The starting design is a 65-residue minibinder that rests two helices and their connecting loop against its target, a flavodoxin family protein from Bacillota.

Target sequence: MKAIILYVSTHHGNTKRLAECMADSIGADLVDLTKEDAPDTSGYDVIGLTSGIYHQSFHDALKAYVNDTDFAPHQRVFLADTCGTSYRDYTRGMRKLLMEKGVCWAGSFQCPGYDTFGVFGKIGGISKGRPSEKDLQRARDFVRRITRE

Starting design: PEELIEQIRALAAEYERVEARSYEPNPYMFSQDPDDPDARRAVELYRMMNELGRQLKEAEAAAAQ

Backbone model:
Amino acid sequence: MKAIILYVSTHHGNTKRLAECMADSIGADLVDLTKEDAPDTSGYDVIGLTSGIYHQSFHDALKAYVNDTDFAPHQRVFLADTCGTSYRDYTRGMRKLLMEKGVCWAGSFQCPGYDTFGVFGKIGGISKGRPSEKDLQRARDFVRRITRE
Amino acid sequence: PEELIEQIRALAAEYERVEARSYEPNPYMFSQDPDDPDARRAVELYRMMNELGRQLKEAEAAAAQ
Repeated sequence: MKAIILYVSTHHGNTKRLAECMADSIGADLVDLTKEDAPDTSGYDVIGLTSGIYHQSFHDALKAYVNDTDFAPHQRVFLADTCGTSYRDYTRGMRKLLMEKGVCWAGSFQCPGYDTFGVFGKIGGISKGRPSEKDLQRARDFVRRITRE
Repeated sequence: PEELIEQIRALAAEYERVEARSYEPNPYMFSQDPDDPDARRAVELYRMMNELGRQLKEAEAAAAQ
């Protein structure tokens, strides 16, 4: 099983910490889409798409990757995000896009991330200390579960 | 403005307690069940914090004049 995680992280490094933790847990290659274009992923069995939340959805770079990629039938995609307020399923749009392309959706993971944007900056932030070690352990459990197949 | 900040801080503290409970049924995702009172309360708290944030911006703008 060969895995790669593509991620976008722009606030406090929350999503980077999550992506690094998951990559270390399953031995995945790791690509920061704010620093380089998405590579050819045709050689991977599992592809993780990990995003901070922007306008209640995944970053456009990850959406563009899915739109521009022809996936083989054996390839599985999982989704992960961090948000200061994880009160809804922010992966819904990406899951719909994957389903429309007939791509196997392997699962989704969300956790809080320290957020000082807008109103939260006025109070010193929300979800301080998140992702926590408990959050990261849940992320390890998640990726091990979905890659055991 | 300080009163608004204190109100927002109190709502954020409650949100974090509600959020912590929401992972009990599914450790990977916040509950999306519309009948889950924690899910409903989290949405209410988010909306209330944003409204107070708007009021705070207006109060700060008025004070700067």

The binder's first helix runs from target Ile123 and Ile126 toward Arg138. Its loop lies along the target strand containing Gln110, and its second helix reaches from target Tyr87 to Lys122. All structures and outcomes here are computed predictions, untested by experiment. Each mutant is compared with the baseline, the best design up to that point.

## Mutant 1: Y28D, G53Y

Binder loop residue Tyr28 contacts target Phe109, Phe142 and Arg145 and shares a backbone hydrogen bond with Gln110. Binder Gly53, in the second helix, grazes target Val119. What do aspartate and tyrosine do in their places?

Prediction: The pair is neutral and is not kept. Asp28 retains the backbone bond and forms a salt bridge with target Arg145 but loses Phe109, while Tyr53 meets target Gly118, Val119 and Lys122. Gains and losses may cancel.

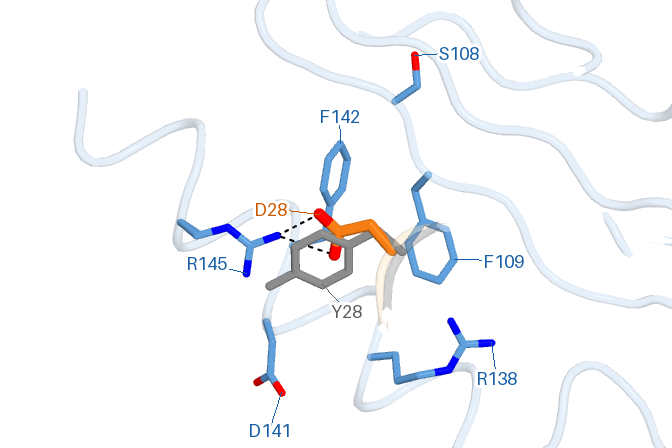
Y28D near target Phe109, Phe142 and Arg145, with the old side chain gray, the new one orange and target residues blue. Here and below, any dashes link polar atoms that lie close in one sampled model; the discussion ignores those that don't recur across predictions.

## Mutant 2: N50M

Asn50, in the binder's second helix, only brushes target Val119. How does methionine compare?

Prediction: The swap is predicted to strengthen binding and joins the baseline. Met50 lies against target Val119 and Phe120, a nonpolar patch that probably suits it better than a polar amide.

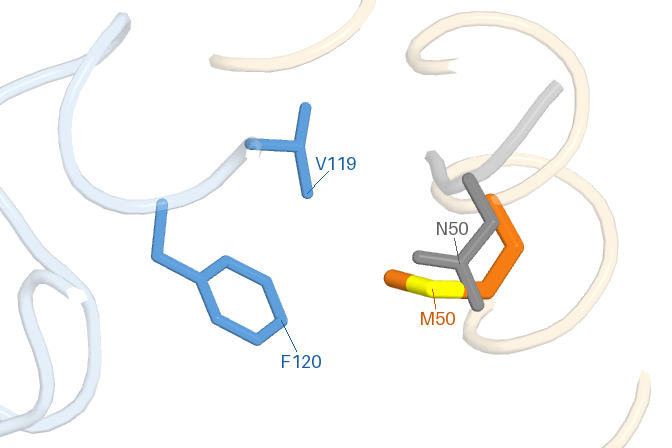
N50M beside target Val119 and Phe120.

## Mutant 3: E19D

Glu19, in the binder's first helix, touches target Pro112 and forms a salt bridge with Arg130. What happens with a shorter acid?

Prediction: The mutant scores far below the baseline and cannot be placed reliably on the target. Aspartate may hold its charge too far from suitable partners.

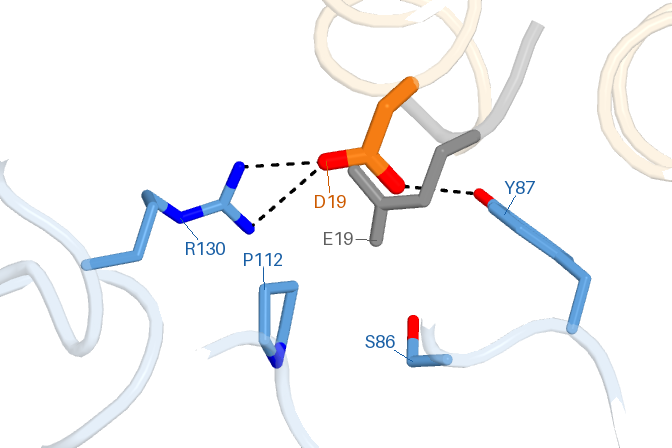
E19D with target Ser86, Pro112 and Arg130.

## Mutant 4: I8W, Y28E, M29R

Binder Ile8, in the first helix, contacts target Val119 and Ile123. In the loop, Tyr28 meets target Phe109, Gln110 and Phe142, and Met29 meets target Asp89, Ser108 and Gln110. How do added bulk and charge fare?

Prediction: The calculation strongly disfavors them and finds no dependable bound arrangement. Crowding or lost nonpolar packing could be responsible, but no swap can be singled out.

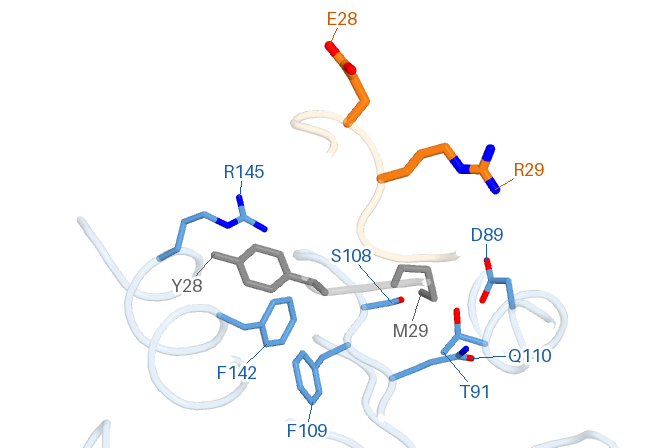
Y28E and M29R laid onto the baseline pose, near target Asp89, Phe109 and Phe142.

## Mutant 5: A12V, E19F, L56Y

On the binder's helices, Ala12 touches target Ile126, Glu19 pairs with target Arg130, and Leu56 leans on target Lys122. What comes of enlarging all three?

Prediction: The combination is deleterious. Val12 adds target Phe120 and Ile123, and Tyr56 stays against Lys122, but Phe19 cannot form the salt bridge. Lost polar contacts may outweigh the extra packing.

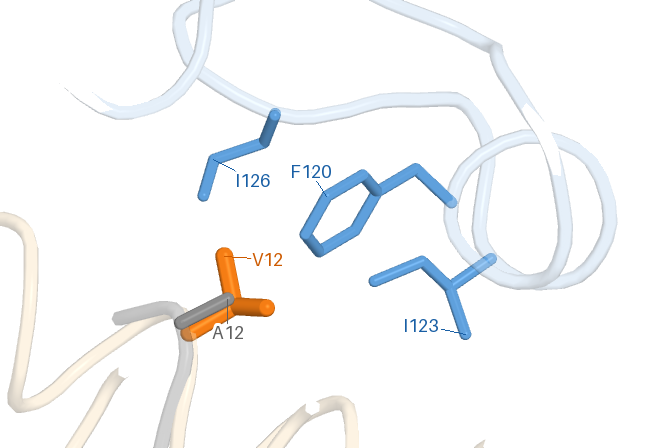
A12V among target Phe120, Ile123 and Ile126.

## Mutant 6: E19R, S31E

Binder Glu19 faces target Arg130, while Ser31 in the binder's loop skims target Tyr87. What if the first turns positive and the second negative?

Prediction: Binding is predicted to weaken. Arg19 hydrogen-bonds to target Ser127 and the Gly84 backbone, but is probably repelled by nearby Arg130. Glu31 finds no lasting partner.

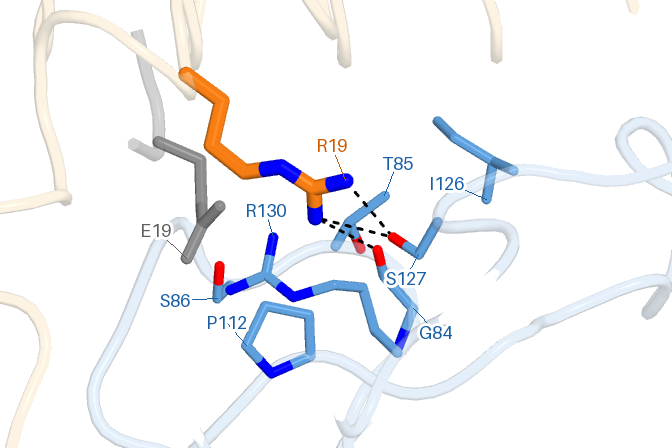
E19R near target Gly84, Ser127 and Arg130.

## Mutant 7: E19V

Can valine, small and nonpolar, stand in for binder Glu19 beside target Pro112 and Arg130?

Prediction: This mutant scores below the baseline. Val19 loses both contacts and scarcely reaches target Ser86, suggesting that glutamate's length and polarity matter.

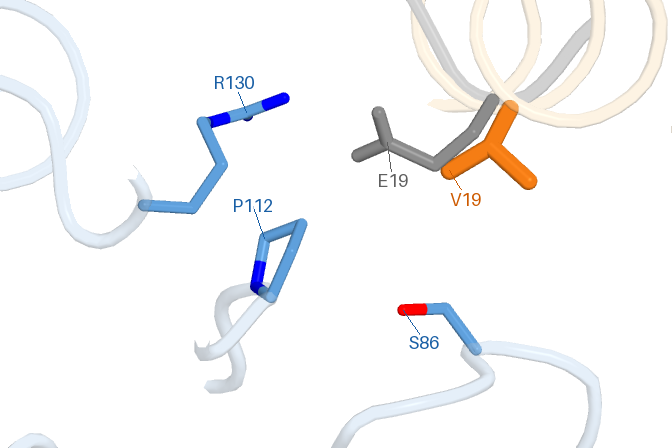
E19V with target Ser86, Pro112 and Arg130.

## Mutant 8: M49R

Met49, in the binder's second helix, sits against target Phe120 and Ile126. How does arginine, also long and flexible, behave here?

Prediction: It is predicted to destabilize the complex greatly, leaving the binder's position uncertain. A likely cause is the cost of putting charge against a hydrophobic surface.

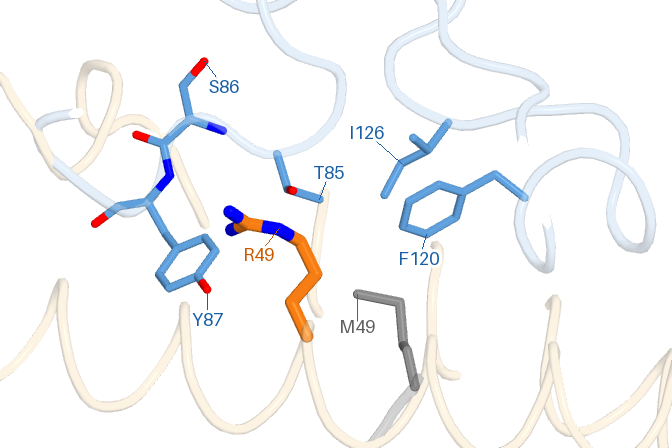
M49R laid onto the baseline pose, near target Phe120 and Ile126.

## Mutant 9: Y15F, Y23L

In the binder's first helix, Tyr15 contacts target Thr85 and Tyr87 and hydrogen-bonds to the backbone of Ser86 and Tyr87. Binder Tyr23 touches target Pro112 and Arg138. What if both become nonpolar?

Prediction: The pair is favored by the calculation and carried forward. Phe15 rests on target Thr85, Ser86 and Tyr87, and Leu23 on Arg138. Binder Glu19 and Tyr46 gain hydrogen bonds to target Ser86 and Gln56, respectively. The removed hydroxyls seem dispensable, though neither swap is isolated.

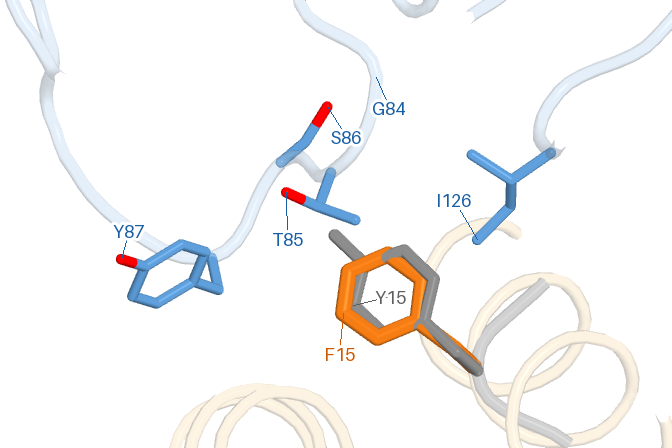
Y15F beside target Thr85, Ser86 and Tyr87.

## Mutant 10: L56K

Binder Leu56 lies along target Lys122. What does a lysine do in its place?

Prediction: The swap is strongly deleterious. Lys56 still touches target Lys122, so the contacts alone do not explain the drop, though repulsion between the lysines is plausible.

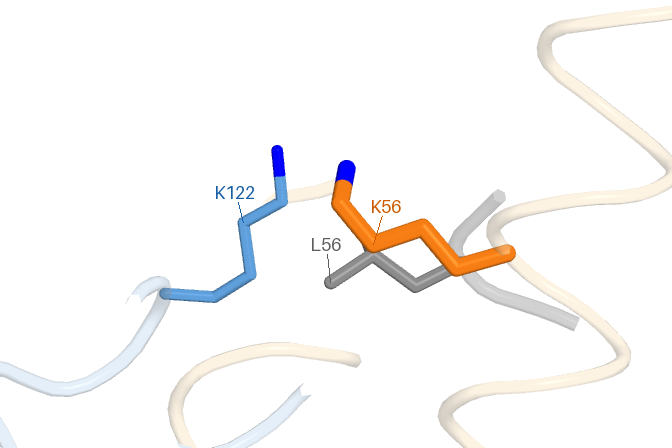
L56K next to target Lys122.

## Mutant 11: E19I, Y46M, E60K

Binder Glu19 now hydrogen-bonds to target Ser86. In the second helix, Tyr46 contacts target Gln56, Thr85 and Tyr87, and Glu60 forms a salt bridge with target Lys122. How does replacing all three turn out?

Prediction: The swaps are predicted to weaken binding. Ile19 and Met46 touch target Tyr87 but give up the hydrogen bonds, and Lys60 brings like charge near Lys122. Any of these could contribute.

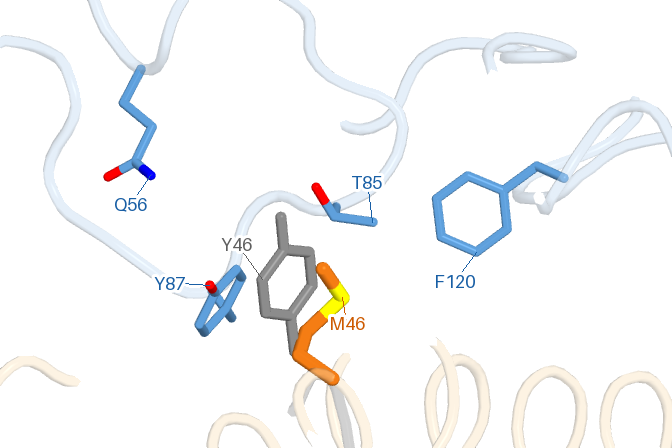
Y46M with target Gln56, Thr85 and Tyr87.

## Mutant 12: Y28R, E60D

Binder Tyr28 contacts target Phe109, Gln110, Asp141, Phe142 and Arg145, while binder Glu60 pairs with target Lys122. What do arginine and aspartate change?

Prediction: The calculation disfavors this mutant. Asp60 preserves the salt bridge, whereas Arg28 only grazes target Ser108 and Gln110, making the lost ring the likelier cause.

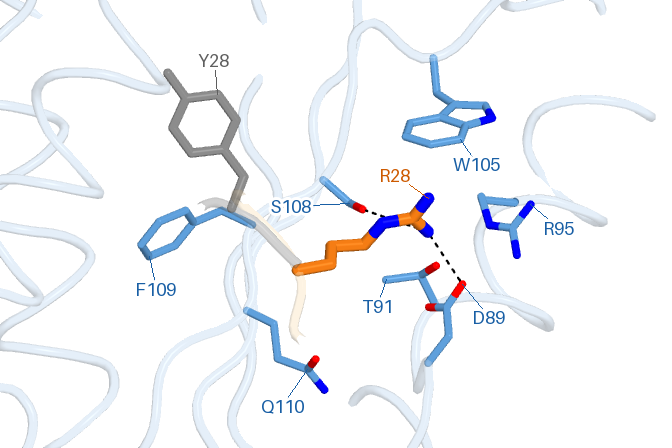
Y28R near target Ser108, Phe109 and Gln110.

## Mutant 13: L23Q

Binder Leu23 rests on target Arg138, just before the loop. How does polar glutamine fare?

Prediction: It scores far below the baseline. Gln23 hardly reaches Arg138, and binder Pro27 and Tyr28 lose their backbone hydrogen bonds to target Arg138 and Gln110. Packing at position 23 may help seat the loop.

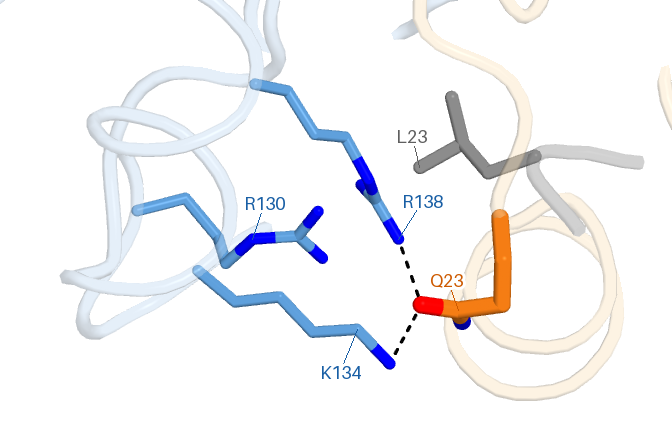
L23Q with target Arg130, Lys134 and Arg138.

## Mutant 14: Y46M, E60Q

Binder Tyr46 hydrogen-bonds to target Gln56, and binder Glu60 offsets the charge of target Lys122. What happens when they change while Glu19 stays?

Prediction: The pair is predicted to destabilize the complex. Met46 gains target Phe120 but loses Gln56, and Gln60 trades the salt bridge for a hydrogen bond. Either loss may matter.

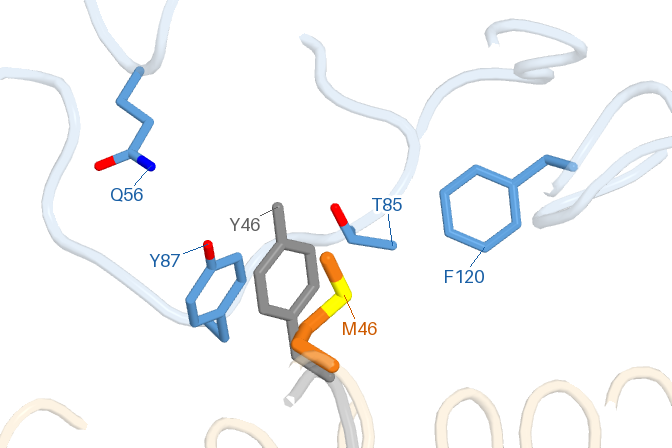
Y46M among target Gln56, Tyr87 and Phe120.

## Mutant 15: L23F, F30A, Q32E

Binder Leu23 touches target Arg138. In the loop, Phe30 contacts target Ser86, Gln110 and Pro112, and Gln32 contacts target Arg88 and Asp89. What follows from adding one ring, removing another and introducing an acid?

Prediction: The combination is beneficial and becomes the baseline. Phe23 takes over the surface Phe30 covered, and the Ala30 backbone hydrogen-bonds to target Gln110. Glu32 forms a salt bridge with target Arg92, which may outweigh its closeness to negative Asp89.

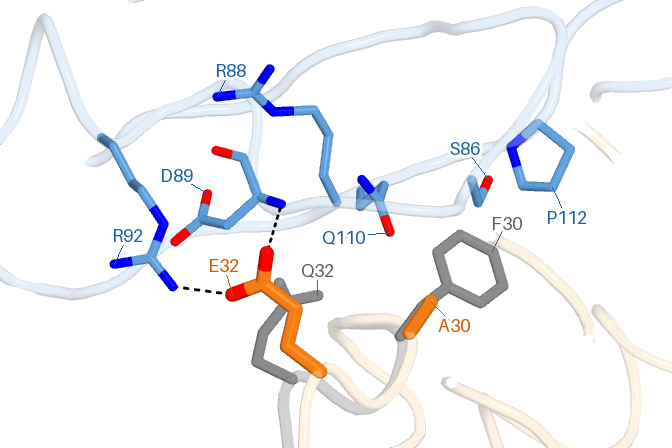
Q32E and F30A with target Ser86, Asp89, Arg92 and Gln110.

## Mutant 16: E32Q

Binder Glu32 sits by target Arg88, Asp89 and Arg92, amid both attraction and repulsion. What does removing its charge do?

Prediction: Binding is predicted to weaken sharply. Gln32 touches only Asp89, and binder Ala30 loses its bond to target Gln110. The Arg92 salt bridge probably anchors this version of the loop.

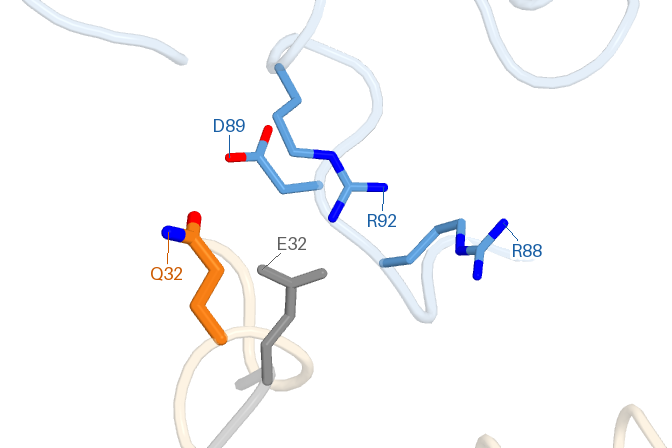
E32Q beside target Arg88, Asp89 and Arg92.

## Mutant 17: F23L, A42M

Binder Phe23 covers target Ser86, Gln110 and Pro112, while Ala42 in the second helix just reaches target Tyr87. What if one shrinks and the other grows?

Prediction: The mutant scores about level with the baseline, which stays. Leu23 keeps only Pro112, and Met42 settles against Tyr87, perhaps compensating.

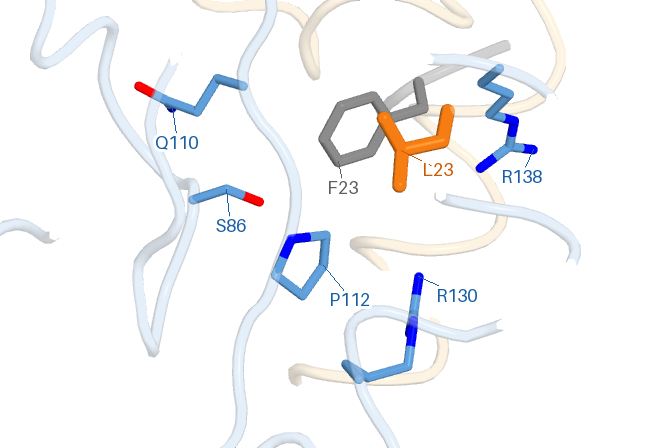
F23L near target Ser86, Gln110 and Pro112.

## The final design

The best design is mutant 15, which scores far above the start and differs from it by Y15F, Y23F, F30A, Q32E and N50M.

Final sequence: PEELIEQIRALAAEFERVEARSFEPNPYMASEDPDDPDARRAVELYRMMMELGRQLKEAEAAAAQ

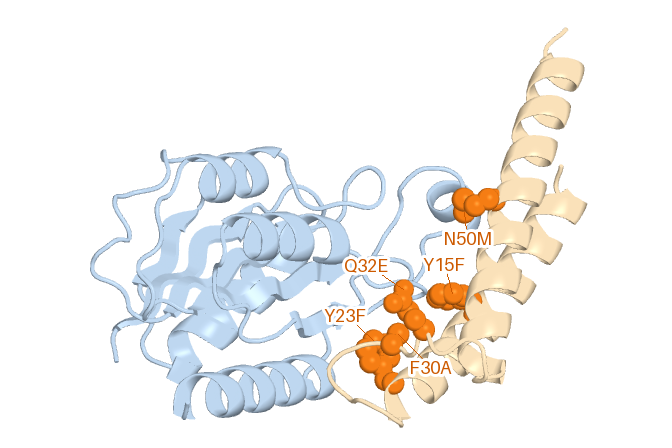
The final complex, with the target pale blue, the binder pale orange and side chains that differ from the start as orange spheres.

## What this target wants

The predictions favor nonpolar side chains over target Val119, Phe120, Ile123 and Ile126, supplied by binder Ile8, Ala12, Met49 and Met50. Binder Phe15 and Tyr46 cover target Thr85 and Tyr87, and position 23 suits phenylalanine or leucine. In the binder's loop, Tyr28 lays a ring against target Phe109 and Phe142, and its backbone joins that of Ala30 in bonding to target Gln110.

Glutamate is favored at binder position 19, near target Ser86 and Arg130, and at 32, facing Arg92. It probably also suits position 60, opposite target Lys122, though that position never changes alone.

The clearest things to avoid are positive charge at binder positions 49 and 56, glutamine at 23, loss of the acid at 32 in the final loop, and replacement of Glu19, even by aspartate.